# A nanobody against a response regulatory domain-containing protein

Let's begin with the surface this nanobody covered: a mostly helical patch on a response regulatory domain-containing protein, where a tryptophan and other hydrophobic side chains lay among charged ones. All the structures and binding changes we'll discuss were computed, not measured.

The target: MSTTLMGTILIVEDTLSELELMSHYLRESGYNVINAIGAKEALNKVLEQKPDVIVTDVVMPGMSGFELCRRLKTHPVTEKIPIVICSSKNQEIDRLWGMKQGADAYLTKPFTREQILRAIKSVAL

The starting nanobody: QVQLVESGGGMVQPGGSLRLSCAASGFTFSSYAMSWVRRAPGKGPEWVSTIFFSGGGTYYADSVKGRFTISRDNAKNTLYLQMNSLKPEDTALYYCARIPPFAPSVTEYDYWGQGTQVTVSS

Numbering runs sequentially along each chain, without an antibody scheme. All three binding loops, the CDRs, met the target's Trp97. CDR2 also covered target Ile93, Leu96 and Lys100, while CDR3 reached across to Phe66, Glu67 and Arg70.

## 1. V106P

Val106, in CDR3, rested against the target's Ile93 and Trp97. The binder with V106P was predicted to outbind the start by far, and became the running best.

Proline kept those partners, and its neighbours gained some: Pro104 met target Val59, Ser105 hydrogen-bonded to target Asp94, and Glu108 formed a salt bridge with target Lys89. Proline restricts the backbone, so it may have held the loop in a suitable shape.

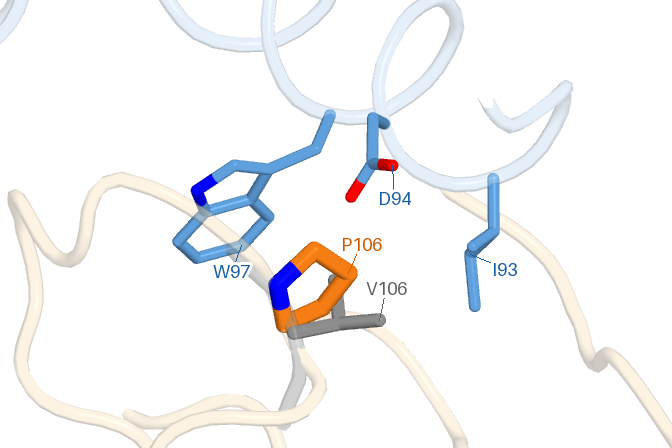
V106P beside Ile93, Asp94 and Trp97, with the old side chain gray, the new one orange and target residues blue. Dashes in these pictures mark polar contacts in a single prediction; a bond that most other predictions lack is treated as absent in the text.

## 2. P100V and P104W

In CDR3, Pro100 grazed the target's Trp97 and Pro104 lay against its Val59. Predicted binding after P100V and P104W was far weaker. No reliable pose emerged; perhaps tryptophan was too bulky, or the loop lost its shape.

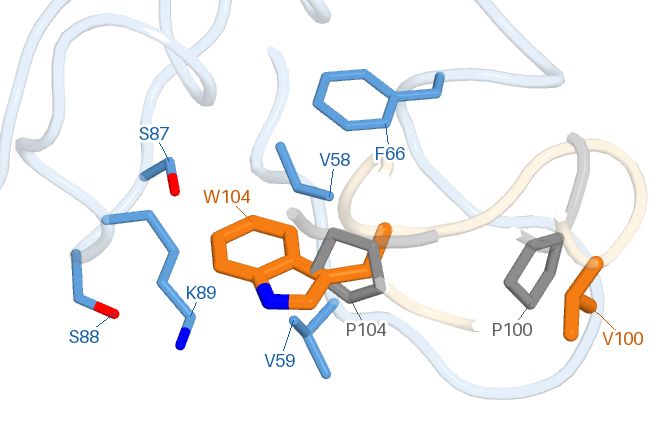
P104W and P100V, with target Val59, Phe66 and Lys89.

## 3. G55N

Gly55, in CDR2, only brushed the target's Lys100. The modelled G55N variant seemed to bind about as strongly as the running best. Asparagine found no lasting partner, which may explain why, and it was not kept.

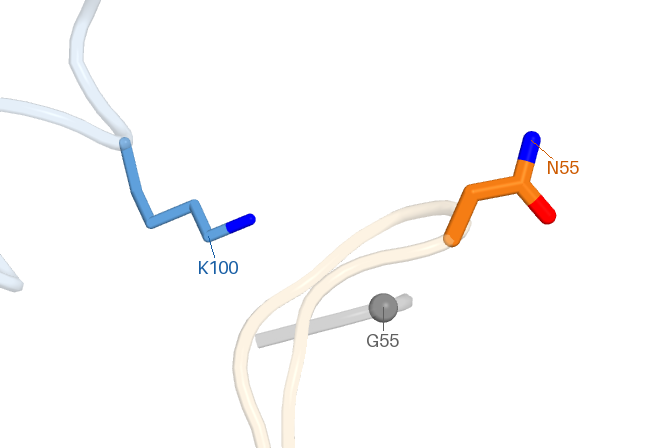
G55N near target Lys100.

## 4. F52W and G56D

Staying in CDR2, Phe52 covered the target's Leu96 and Trp97, while Gly56 just reached its Lys100. The binder with F52W and G56D was predicted to outbind the running best, and both mutations were carried forward.

Trp52 spanned target Leu96, Trp97 and Lys100, and Asp56 formed a salt bridge with that lysine. The broader ring, the paired charges or both could have helped.

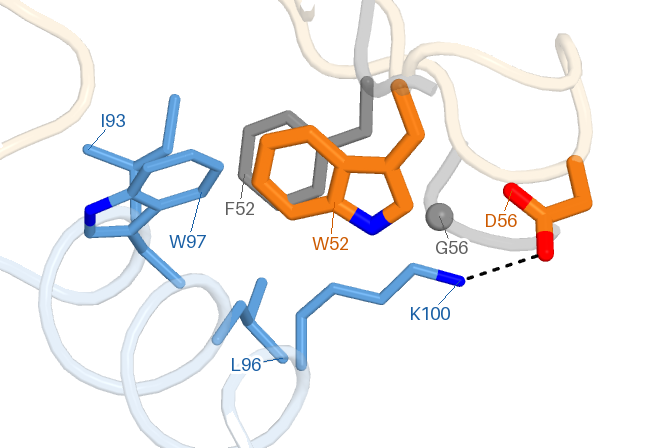
F52W and G56D, with target Leu96, Trp97 and Lys100.

## 5. W52M and P106I

Trp52 and Pro106 both leaned on the target's Trp97 and its neighbours. Computed binding after W52M and P106I was far weaker, with no dependable pose. Trading rings for more flexible side chains may have loosened the fit.

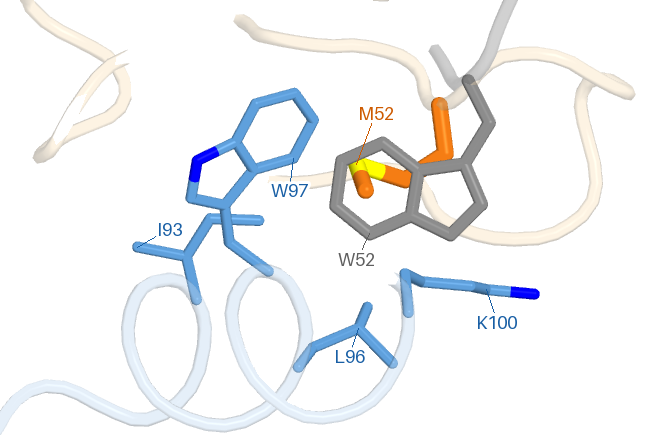
W52M, with target Leu96, Trp97 and Lys100.

## 6. W52F and P104G

Trp52 lay across target Leu96, Trp97 and Lys100, and Pro104 against Val59. In the prediction, the W52F and P104G variant seemed to bind far less strongly than the running best.

Phenylalanine retained tryptophan's partners and Phe53 picked up target Trp97, but glycine only skimmed the surface, and Glu108 lost its bridge to target Lys89. A floppier CDR3 is one possible cause, the smaller ring another.

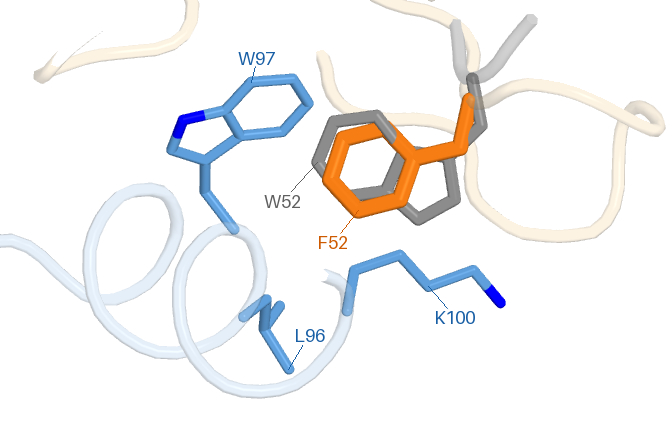
W52F against target Leu96, Trp97 and Lys100.

## 7. P101F and A103I

Now consider CDR3's backbone hydrogen bonds, from Pro101 to target Gln101 and from Ala103 to target Trp97. The binder with P101F and A103I was predicted to fall far short of the running best. It could not be placed reliably; larger side chains may have crowded this close approach.

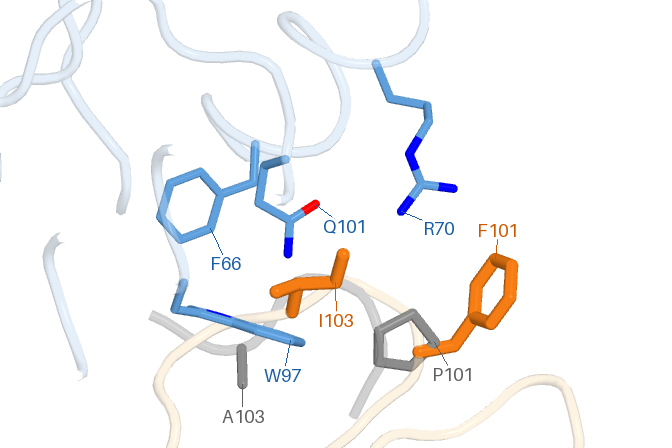
A103I and P101F laid onto the earlier design's pose, with target Arg70, Trp97 and Gln101.

## 8. P100D and S105R

Pro100 hardly reached target Trp97, whereas Ser105 nestled against target Lys89 and hydrogen-bonded to Asp94. Modelled binding after P100D and S105R was far weaker. Without a trustworthy pose, we can only suspect crowding by arginine or a reshaped loop.

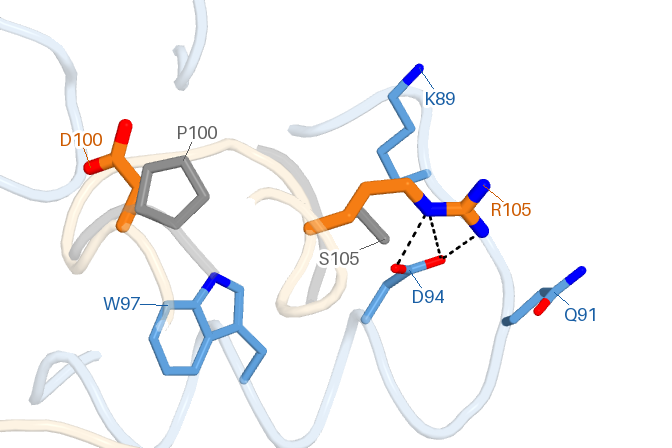
S105R and P100D, with target Lys89, Asp94 and Trp97.

## 9. P101E and P104A

Pro101 made its backbone bond to the target's Gln101, and Pro104 touched target Val59. The modelled P101E and P104A variant seemed to bind more strongly than the running best, and took its place.

Glu101 kept the backbone bond and added a salt bridge to target Arg70, while Ala104 made only glancing contact. Phe53 gained target Trp97 and Ser54 hydrogen-bonded to target Lys100, although framework Trp47 left target Ile93 and Glu108's bridge went. The new charge pair plausibly outweighed the losses, but neither mutation was tested alone.

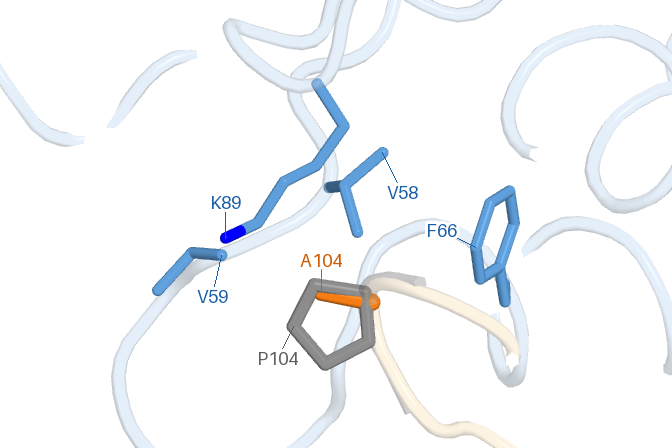
P104A, with target Val58, Val59, Phe66 and Lys89.

## 10. D56L and S105M

Asp56 paired with the target's Lys100, and Ser105 with its Asp94. The binder with D56L and S105M was predicted to underperform the running best by a wide margin. Its pose was uncertain, but neither hydrophobic replacement could supply those polar bonds, which probably mattered.

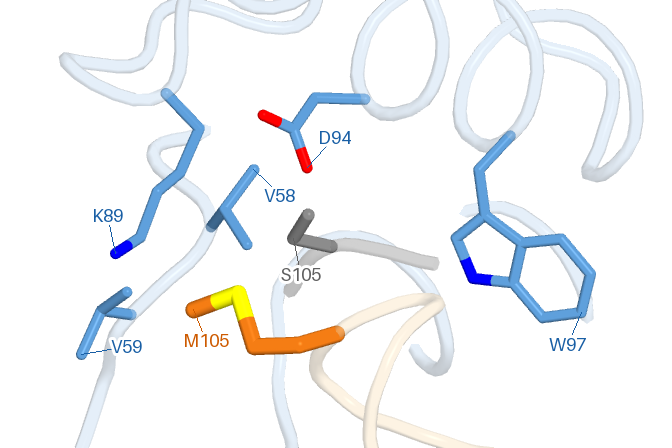
S105M, with target Lys89, Asp94 and Trp97.

## 11. S54G and F102Y

Ser54 hydrogen-bonded to target Lys100, and CDR3's Phe102 sat against target Phe66, Glu67 and Arg70. Predicted binding after S54G and F102Y was about the same, so the running best stayed.

Tyrosine held the same partners, while glycine lost the bond. That suggests the bond was dispensable, unless the two effects cancelled.

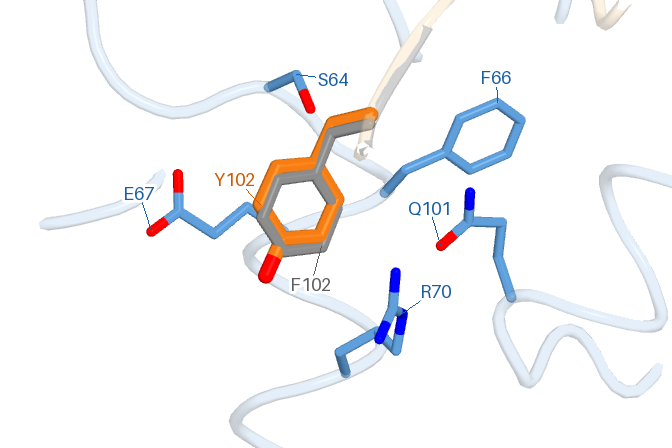
F102Y against target Phe66, Glu67 and Arg70.

## 12. Y59H and P106I

Tyr59, in CDR2, covered target Ile93 and Leu96; Pro106 met Ile93 and Trp97. As computed, the Y59H and P106I variant seemed to bind far less strongly than the running best.

Histidine lost target Leu96. Isoleucine had proline's partners, just as valine had, hinting again that backbone shape mattered here.

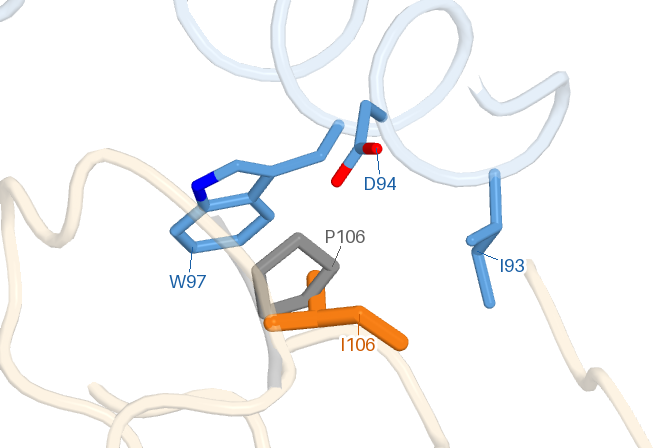
P106I beside target Ile93, Asp94 and Trp97.

## 13. W52V and S105H

Trp52 covered target Leu96, Trp97 and Lys100, and Ser105 bonded to target Asp94. The binder with W52V and S105H was predicted to trail the running best by far, and had no convincing pose. Valine may have been too small, or histidine too large.

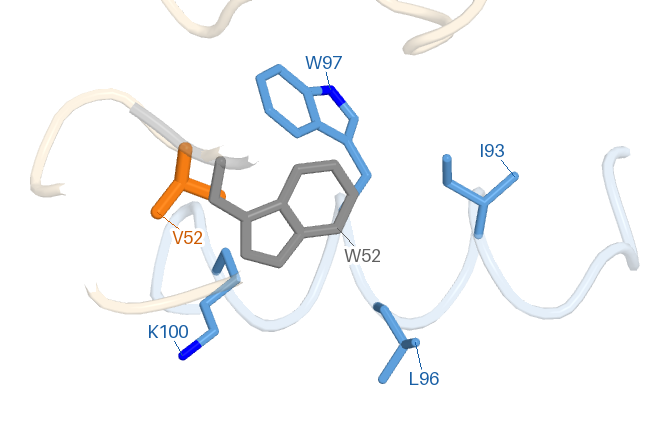
W52V, with target Leu96, Trp97 and Lys100.

## 14. W52F and S105D

Take the same Trp52 and Ser105, with the same partners. Computed binding after W52F and S105D was far weaker. The pose was unresolved, though aspartate beside the target's Asp94 might be repelled, and phenylalanine offers less surface than tryptophan.

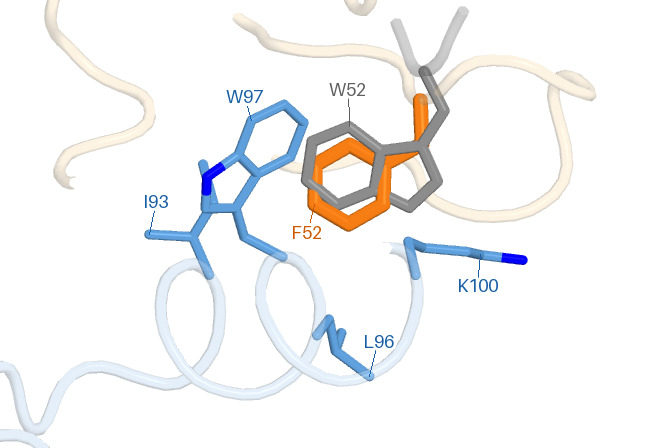
W52F near target Ile93, Leu96 and Trp97.

## 15. W52F and F102I

Trp52 lay on the target's Trp97 helix, and Phe102 on its Phe66 helix. The modelled W52F and F102I variant seemed to bind far less strongly than the running best. No clear pose emerged; branched isoleucine may substitute poorly for a flat ring, though W52F could share the blame.

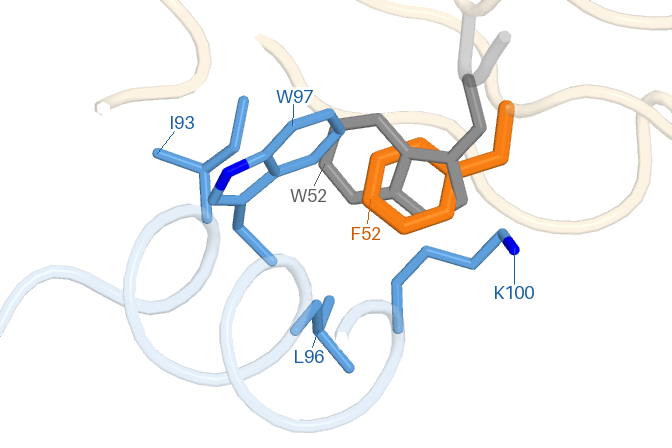
W52F, with target Leu96, Trp97 and Lys100.

## 16. F53Y and S105R

Phe53, in CDR2, touched target Trp97 and Lys100, while Ser105 met Lys89 and Asp94. The binder with F53Y and S105R was predicted to underperform the running best severely.

Yet arginine formed a salt bridge with target Asp94 and a hydrogen bond to Gln91. Meanwhile Tyr53 shifted to target Arg70, Trp52 left target Leu96, and Ser54 and Glu101 lost their hydrogen bonds. Attractive local contacts apparently came at the expense of the wider fit.

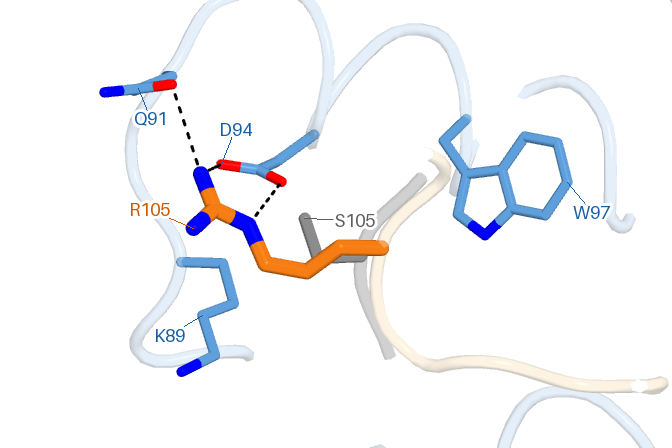
S105R, with target Lys89, Gln91 and Asp94.

## 17. S31N and F53K

Ser31, in CDR1, had no consistent partner, while Phe53 rested on target Trp97 and Lys100. Predicted binding after S31N and F53K was weaker.

Asn31 stayed unengaged, and Lys53 sat near the target's Arg70. Ser54 lost its hydrogen bond, though Glu108 regained its bridge. Lost ring packing and repulsion between positive charges are the likely reasons.

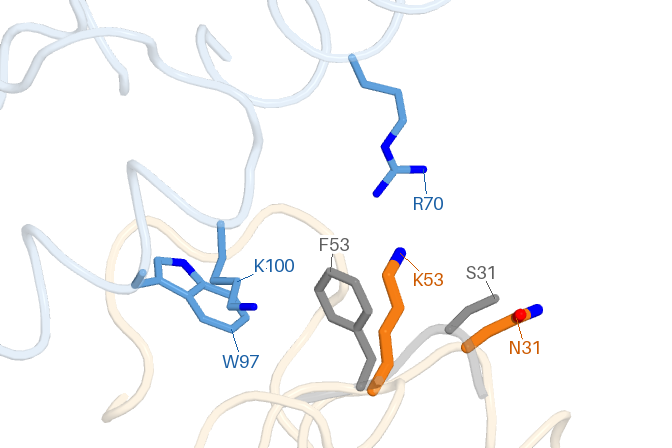
F53K and S31N, with target Arg70, Trp97 and Lys100.

## 18. F102V and S105I

Phe102 lay against target Phe66, Glu67 and Arg70, and Ser105 bonded to target Asp94. In the prediction, the F102V and S105I variant seemed to bind far less strongly than the running best. It lacked a reliable pose, perhaps because both a ring and a hydroxyl were gone.

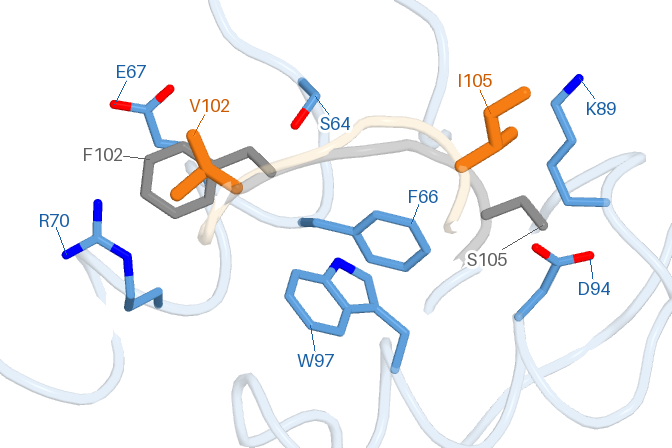
F102V and S105I, with target Phe66, Arg70, Lys89 and Asp94.

## What the target wants

The best design overall was variant 9, carrying F52W, G56D, P101E, P104A and V106P. It had a confidently modelled interface and was predicted to bind far more strongly than the start.

Its sequence: QVQLVESGGGMVQPGGSLRLSCAASGFTFSSYAMSWVRRAPGKGPEWVSTIWFSGDGTYYADSVKGRFTISRDNAKNTLYLQMNSLKPEDTALYYCARIPEFAASPTEYDYWGQGTQVTVSS

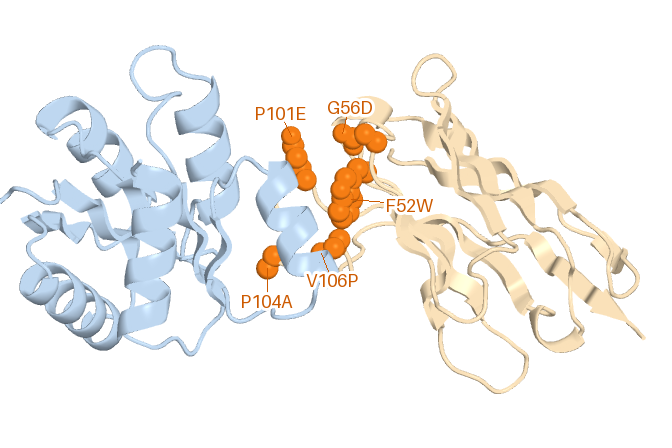
The whole final complex, with the target pale blue, the binder pale orange and side chains that differ from the start as orange spheres.

So what should you take home? The predictions favored hydrophobic cover over the target's Ile93, Leu96 and Trp97, supplied by binder Trp52, Phe53, Tyr59 and Pro106, with Ala33 and Ile99 alongside. Only Pro106 showed its benefit in isolation. They also favored an aromatic ring, phenylalanine or tyrosine, at binder position 102, and acidic residues at 56 and 101 facing the target's Lys100 and Arg70.

In CDR3, they favored small side chains at 103 to 105, particularly Ser105: every variant replacing it fared far worse, though always with another mutation present. With that same caution, they argued against bulk in this stretch, glycine at 104, a smaller residue at 52, and a positive charge at 53 near the target's Arg70.